Side-chain swaps in a minibinder against an ABC transporter ATPase

The target is the ATPase component of an ABC-type antimicrobial peptide transport system from Eubacteriales.

Target sequence: MNEKRLTLYRRKHLGYIFQQYNLIPNLNIKENVEIGAYLSDNPLDTDEILKTLGLYEHRHKLPNQLSGGQQQRTAIGRAIIKNPDILLCDEPTGALDYKTSKDILKLISDVNKKFGNTVVMVTHNDAIKNMADRVIKLRDGMIRKNYINENKIAAEDLDW

Starting minibinder sequence: GKYLVMLVRFDEGDVHASYGYVDSEEEFDRFNEEALRQVAEALRRTESERVFMKLLFAMEVLMFLAEKEGKDELYERVKRAVEEAFERWDRR

Structure prediction before any mutation:
């Protein structure tokens, strides 16, 4: 895929979850999620997304009224509302404690099952490979391993 | 009333947004139109995919703010700037 085609693909089909939540502190949770829809041709329903994320009852709260895990759930909602084919997660638990990290990984797995998107996760946490269908390991920009994981572990059962 | 505006800052090739309130529609237009100019210029220049995606998010925020305050002209200018950025990127 050349660079031009990759950019078009990102416009329409890629949801992006950053390590830092990057939520707008002046807007409530529902508004923060809705922002992700503005460049989408066929966005998902905001209230359905909020219910899936366990955030519906908190939808009018500001980000500073939420835990770090709830803020990351909001950022995930913002990424999936655009109805992406691919959800790219860049260190999605890098700012979270252990228990909350497992909750977020479980959420990402549940989103994957519910919406059928492909999840690509970039992480330094080696344990996360155990929940993935395919593991690709890079070193100095080169592929060192690329294999199918035949012994997947559920996100809630990961240990590190 | 109070009007929410976006301020952008560029640091070592990265972009950071912050938000504040202003008291008039004239200030709303001034600050958010300046943010649009800065973000659009950065979209044309950046070679970083990560920064490009952050700038697109900033554009989504500007579209939200424009829609919320009924600023149809600002909304369409943001949308056009995004379209131009994608067209330019596709020609690279």
């Amino acid at each position: 895929m050349n660079e031009k085609r990759l950019t078009l693909y990102r416009r329409k089909h890629l949801g992006y979850i950053f390590q830092q939540y990057n939520l707008i502190p002046n807007l409530n949770i529902k508004e923060n999620v809705e922002i992700g829809a503005y460049l989408s041709d066929n966005p998902l329903d905001t209230d359905e997304i909020l219910k899936t994320l366990g955030l519906y009852e908190h939808r009018h709260k500001l980000p500073n009224q939420l835990s770090g895990g709830q803020q990351q759930r909001t950022a995930i909602g913002r990424a999936i509302i655009k109805n992406p084919d691919i959800l790219l997660c860049d260190e999605p638990t890098g700012a979270l404690d252990y228990k909350t990290s497992k909750d977020i990984l479980k959420l990402i797995s549940d989103v994957n099952k519910k919406f059928g998107n492909t999840v690509v996760m970039v992480t330094h946490n080696d344990a996360i490979k155990n929940m993935a269908d395919r593991v690709i390991k890079l070193r100095d920009g080169m592929i060192r391993k690329n294999y199918i994981n035949e012994n997947k572990i559920a996100a809630e059962d990961l240990d590190w | 009333g109070k009007y929410l505006v976006m301020l952008v800052r560029f640091d070592e090739g990265d972009v950071h947004a912050s938000y504040g309130y202003v008291d008039s529609e004239e200030e709303f237009d001034r600050f958010n139109e300046e943010a649009l100019r800065q973000v659009a210029e950065a979209l044309r220049r950046t070679e970083s995919e990560r920064v490009f995606m952050k700038l697109l998010f900033a554009m989504e925020v500007l579209m939200f703010l424009a829609e919320k305050e009924g600023k149809d002209e600002l909304y369409e200018r943001v949308k056009r700037a995004v379209e131009e950025a994608f067209e330019r990127w596709d020609r690279r």

Every structure and outcome here is a computed prediction, and none comes from a binding measurement.

The first variant is Phe64Trp, in the binder's second helix, where phenylalanine rests against target Leu27, Glu31, Ile35 and Tyr38. The modelled interface deteriorates, and the starting design stays. Tryptophan reaches the same residues, but binder Glu60 loses target Tyr38, so the larger ring may fit this mostly hydrophobic patch less comfortably.

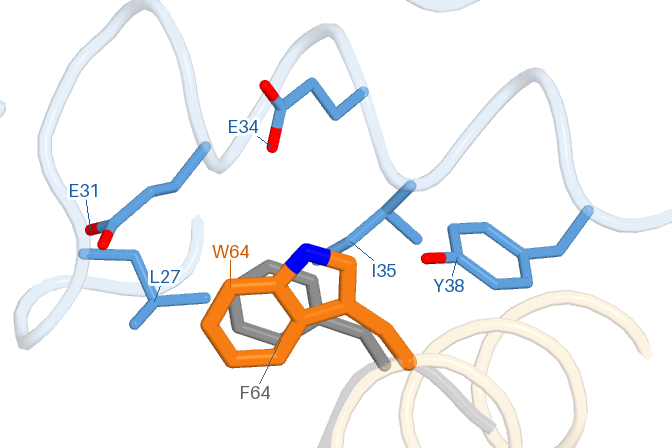
Phe64Trp, with the old side chain gray, the new one orange, and target Leu27, Glu31, Ile35 and Tyr38 blue. Each close-up shows one of several predicted models, with close polar atoms joined by dashes; the description keeps to bonds found in a majority of the models.

Glu67Asp shortens a second-helix side chain that lies against target Tyr38 and hydrogen-bonds to it. The variant scores above the starting design and is carried forward. Aspartate keeps both interactions, perhaps with less flexibility to give up. Binder Phe57 also reaches target Asn22, and binder Lys68 forms a salt bridge with target Glu34.

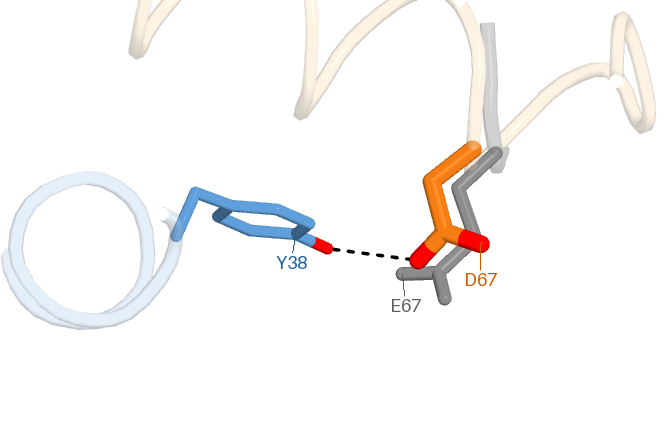
Glu67Asp beside target Tyr38.

In the third helix, Phe86Leu replaces a ring that contacts target Arg11 and Lys12. The swap is predicted to be tolerated without benefit, and is not kept. Leucine retains only Arg11, which suggests that a smaller hydrophobic group against that long side chain suffices.

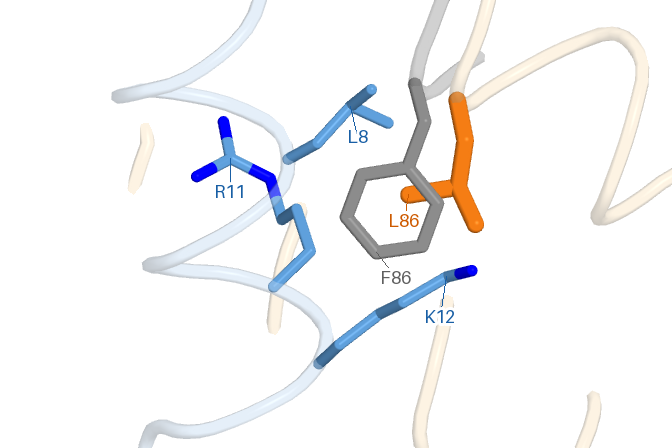
Phe86Leu with target Leu8, Arg11 and Lys12.

Leu4Tyr/Tyr21Arg/Phe64Leu alters two strands and the second helix. Binder Leu4 touches target Asn26 and Leu27, binder Tyr21 hydrogen-bonds to the Asn26 backbone, and binder Phe64 covers the patch around target Ile35. The modelled interaction gets much weaker, and the variant is dropped. The binder shifts, with Tyr4 now bonding to that backbone, Arg21 only grazing Asn26 and Leu64 still on the patch. Losing the rings at 21 and 64 may matter, but the effects cannot be separated.

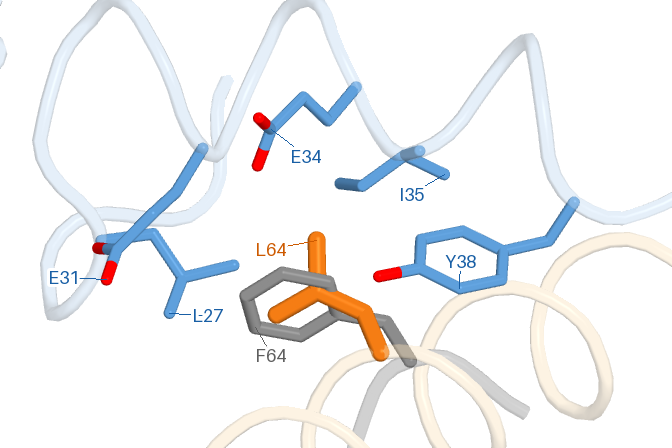
Phe64Leu among target Leu27, Glu31, Glu34, Ile35 and Tyr38.

Glu60Ile/Val61Ile changes second-helix neighbours: the glutamate touches target Leu39, and the valine target Ile24 and Ile35. The pair scores far below the best design so far and is discarded. The binder can no longer be placed reliably, possibly because adjacent bulky, branched side chains crowd the helix's approach.

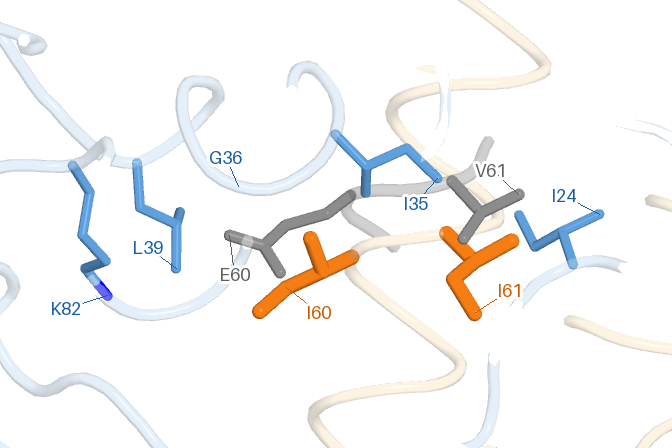
Glu60Ile/Val61Ile facing target Ile24, Ile35, Leu39 and Lys82.

Leu56Val/Val61Thr replaces the same valine, along with a second-helix leucine that skims target Leu39. The modelled interface improves, and both swaps are kept. Val56 remains marginal, Thr61 holds target Ile24 but releases Ile35, and binder Glu60 gains a salt bridge with target Lys82. Threonine, polar but about valine's size, may let the helix settle differently, though neither swap is tested alone.

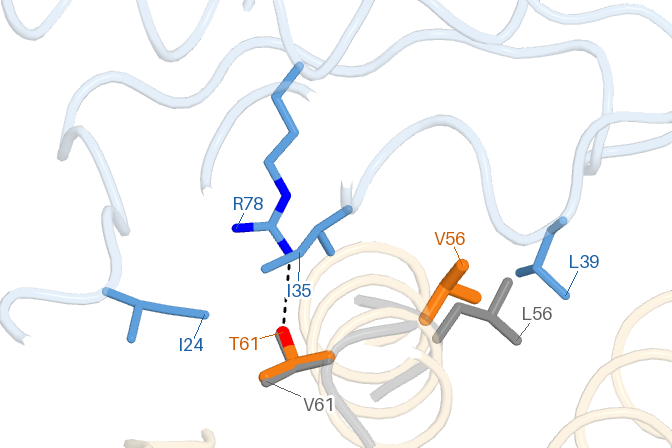
Leu56Val/Val61Thr near target Ile24, Ile35, Leu39 and Arg78.

In Tyr19Leu/Glu49Arg/Phe52Tyr, the second-strand tyrosine starts against target Ile24, while both second-helix residues touch target Arg11, the glutamate with a salt bridge. The combination is predicted to be very damaging and is set aside. Leu19 reaches target Ile24, Asn26 and Leu27, but Arg49 and Tyr52 both leave Arg11. Repulsion between the arginines is a plausible contributor.

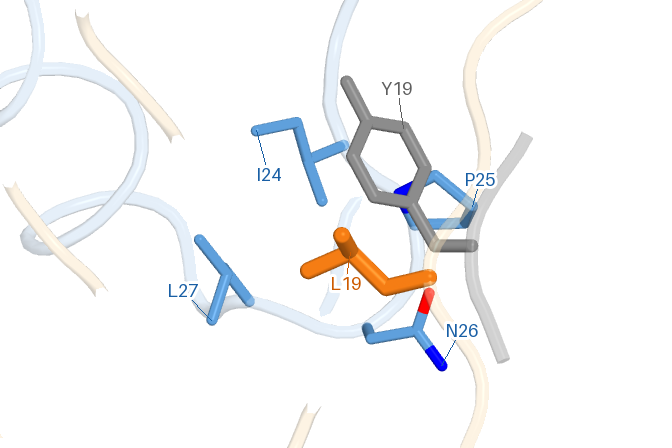
Tyr19Leu against target Ile24, Pro25, Asn26 and Leu27.

Tyr19Arg/Phe57His replaces the tyrosine on target Ile24 and a second-helix ring on target Arg78. The modelled interface deteriorates sharply, so neither swap is retained. No dependable bound arrangement emerges, probably because one or both sites need more hydrophobic cover than these polar replacements offer.

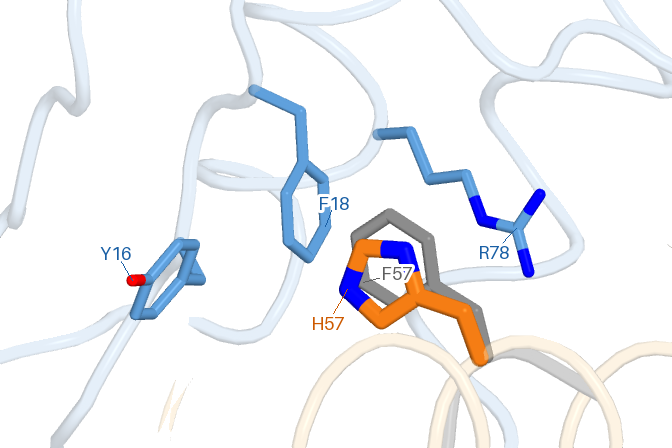
Phe57His with target Tyr16, Phe18 and Arg78.

Arg50Val/Lys54Ile/Phe86Gln spans the second and third helices. The arginine brushes target Tyr16, Phe18 and Asp90, the lysine lies on Phe18, and the phenylalanine meets target Arg11 and Lys12. This variant scores far below the best design so far and is dropped. Ile54 keeps Phe18, but Val50 only grazes Tyr16, and Gln86 only Arg11. Lost nonpolar contact at 86 may outweigh the salt bridges gained elsewhere.

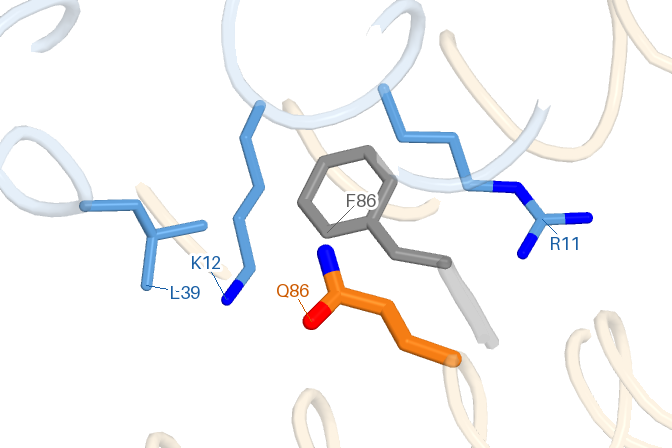
Phe86Gln near target Arg11, Lys12 and Leu39.

Glu49Arg/Phe52Trp/Glu60Ser changes the second-helix pair on target Arg11 and the glutamate that meets target Leu39 and Lys82. The modelled interaction gets much weaker, and the swaps are discarded. Arg49 and Trp52 find no stable partner, Ser60 keeps Leu39 without the Lys82 salt bridge, and binder Met63 and Val82 lose Leu39. Trading acids for a more positive surface likely suits this basic region poorly.

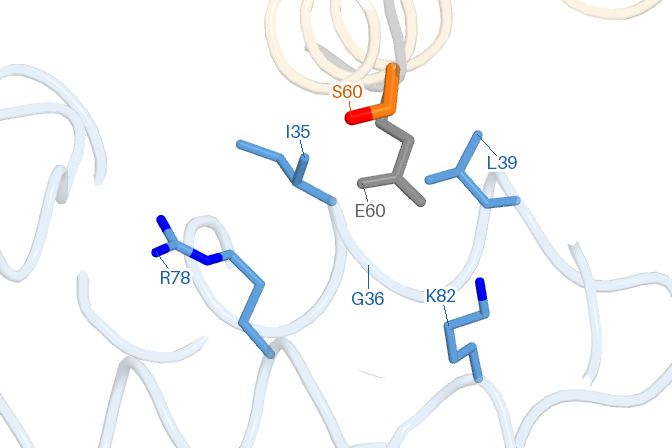
Glu60Ser beside target Ile35, Gly36, Leu39 and Lys82.

Phe86Ile again replaces the ring lying on target Arg11 and Lys12. The modelled interface is essentially unchanged, and phenylalanine stays. Isoleucine keeps both contacts, suggesting, as leucine does, that this position need not be aromatic.

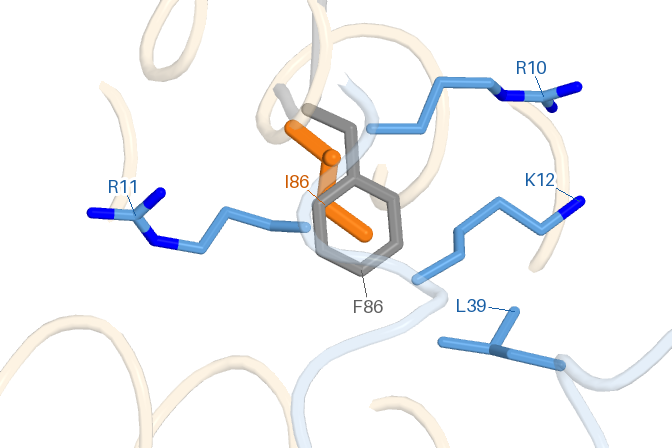
Phe86Ile with target Arg10, Arg11, Lys12 and Leu39.

Phe64Gln puts an amide in place of the ring on target Leu27, Glu31, Ile35 and Tyr38. It is predicted to be severely damaging and is not kept. The binder's placement becomes uncertain after this single swap, which points to hydrophobic cover here as an anchor of the interface.

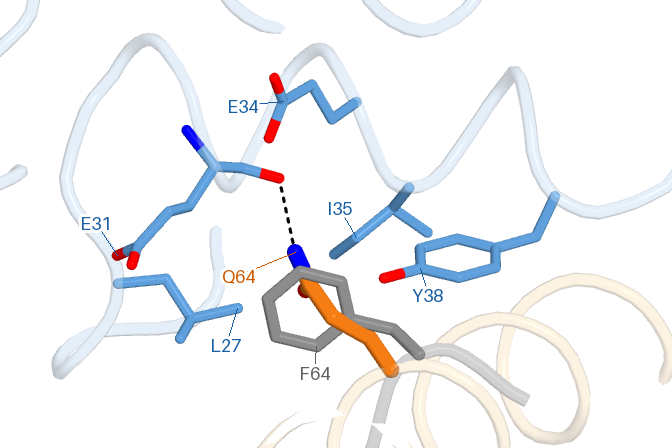
Phe64Gln among target Leu27, Glu31, Ile35 and Tyr38.

Tyr21Leu/Glu49Asp/Asp90Glu changes the tyrosine on target Asn26, the glutamate paired with target Arg11, and a third-helix aspartate that skims target Tyr9. It scores below the best design so far, which stands. Glu90 meets target Leu8 and hydrogen-bonds to the Tyr9 backbone, but Leu21 and Asp49 have no lasting contacts, perhaps because they are too short.

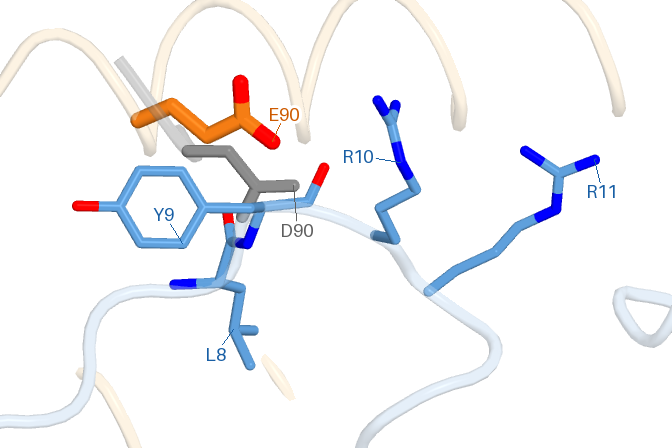
Binder Asp90Glu alongside target Leu8, Tyr9, Arg10 and Arg11.

Phe31Val/Val82Ala/Trp89Ala shrinks a first-helix residue with no consistent target contact, plus third-helix residues on target Leu39 and Arg11 respectively. The variant is predicted to be advantageous and is carried forward. Val31 stays out of contact, both alanines keep their partners, and the Ala89 backbone hydrogen-bonds to Arg11. Binder Tyr19 gains target Pro25, and binder Glu60 gains target Ile35 and Gly36. Less bulk may allow a closer approach, though the credit belongs to the set.

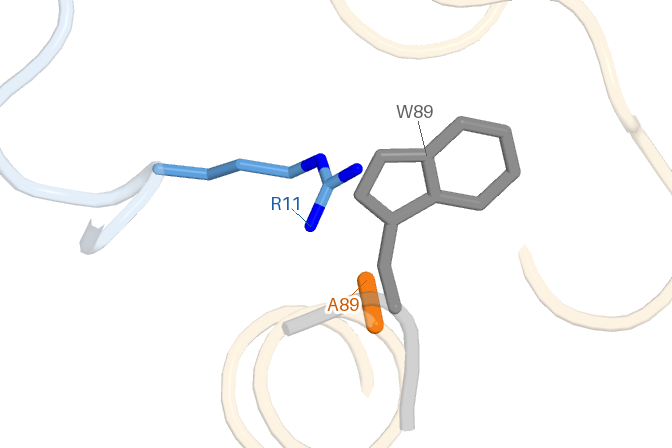
Trp89Ala next to target Arg11.

Tyr19Leu/Ala89Asp replaces the ring on target Ile24 and Pro25 and the alanine on target Arg11. The modelled interface deteriorates greatly, and the pair is dropped. Leu19 keeps only Ile24, Asp89 disengages despite its complementary charge, and binder Glu83 loses its salt bridge with target Lys12. Close fit may matter more here than added charge.

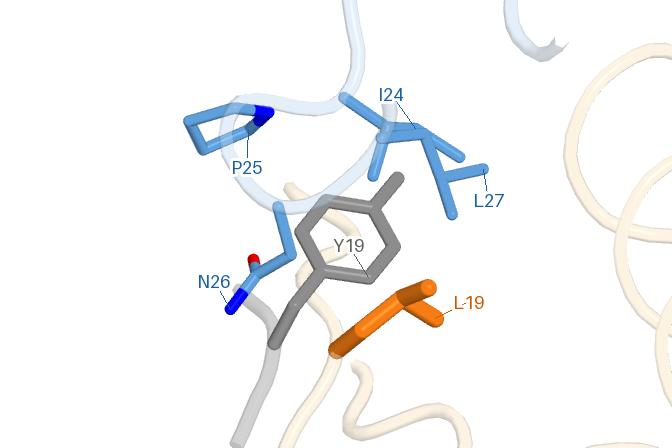
Tyr19Leu beside target Ile24, Pro25, Asn26 and Leu27.

Lys54His/Phe64Leu/Ala82Pro alters helical residues that touch target Phe18, the Ile35 patch and Leu39 respectively. The modelled interaction gets weaker, so nothing is kept. His54 holds Phe18, Leu64 loses target Glu31, and Pro82 meets target Thr7 instead of Leu39. Binder Glu49 also moves from target Arg11 to Arg10. Proline may distort the third helix, and leucine may fill the patch less well.

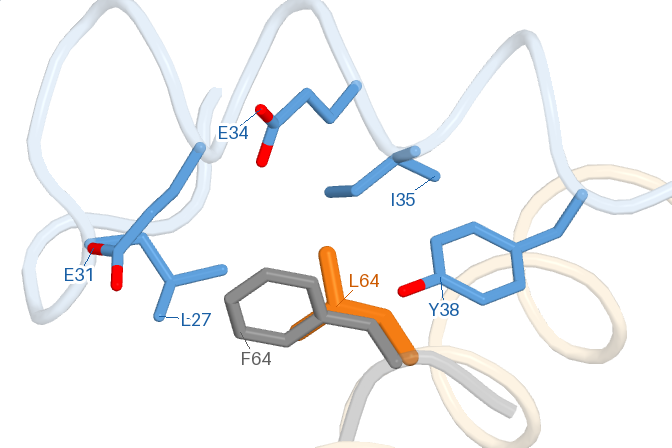
Phe64Leu facing target Leu27, Glu31, Ile35 and Tyr38.

Glu60Pro/Met63His replaces the glutamate contacting target Ile35, Gly36, Leu39 and Lys82, and a methionine on target Tyr38 and Leu39. The pair scores far below the best design so far and is discarded. No reliable complex is predicted; proline probably disrupts the second helix, while histidine may cover these nonpolar neighbours poorly.

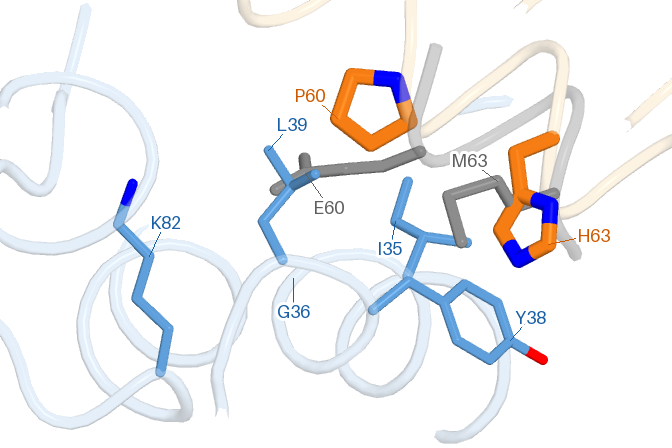
Glu60Pro/Met63His with target Ile35, Tyr38, Leu39 and Lys82.

Glu49Phe replaces the acid that hydrogen-bonds to target Tyr9 and forms a salt bridge with target Arg11. The swap is predicted to be tolerated, with no clear gain, and is not adopted. Phenylalanine lies against target Arg11, Leu14, Tyr16 and Leu88, while binder Arg50 pairs with target Asp90. These contacts appear to offset the lost polar bonds.

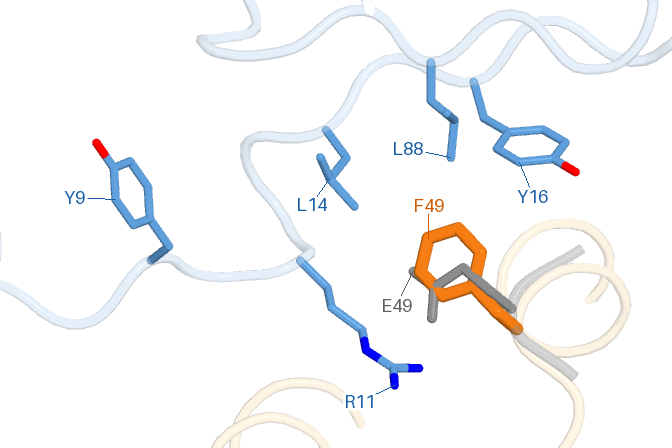
Glu49Phe among target Tyr9, Arg11, Leu14, Tyr16 and Leu88.

The best design overall carries Phe31Val/Leu56Val/Val61Thr/Glu67Asp/Val82Ala/Trp89Ala. It scores far above the starting design, and its interface is predicted with confidence.

Final sequence: GKYLVMLVRFDEGDVHASYGYVDSEEEFDRVNEEALRQVAEALRRTESERVFMKLVFAMETLMFLADKEGKDELYERVKRAAEEAFERADRR

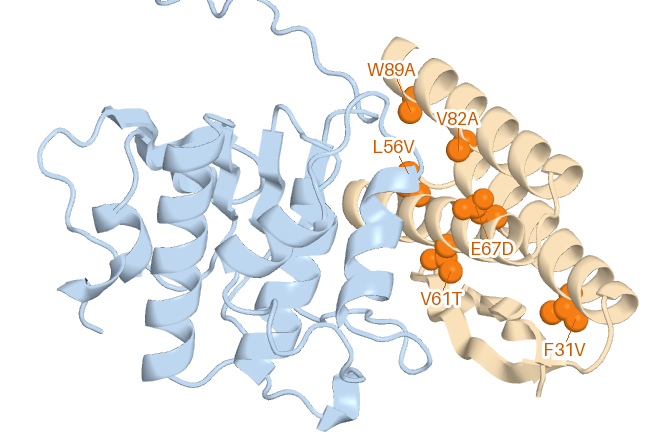
The whole final complex, with the target pale blue, the binder pale orange and the side chains that differ from the start as orange spheres.

The predictions favor a binder whose second helix covers the target's Ile24, Leu27, Ile35, Tyr38 and Leu39. The clearest preferences on the binder are phenylalanine at 64, over a larger ring or an amide, and aspartate at 67 against target Tyr38. Combined swaps give less certain support to binder Phe57 and Met63, a compact Thr61, and Glu60 paired with target Lys82. They also favor binder Tyr19 and Tyr21 along the target loop from Ile24 to Asn26.

Around target Arg11 and Lys12, the predictions favor a residue at binder position 49 that reaches Arg11, either glutamate or phenylalanine, and a hydrophobic one at 86. Alanines at binder positions 82 and 89 do well in company with Val31. The binder choices to avoid, each seen only alongside other swaps, are arginine at 49, aspartate at 89, leucine or arginine in place of the strand tyrosines, paired isoleucines at 60 and 61, and proline in the contacting helices.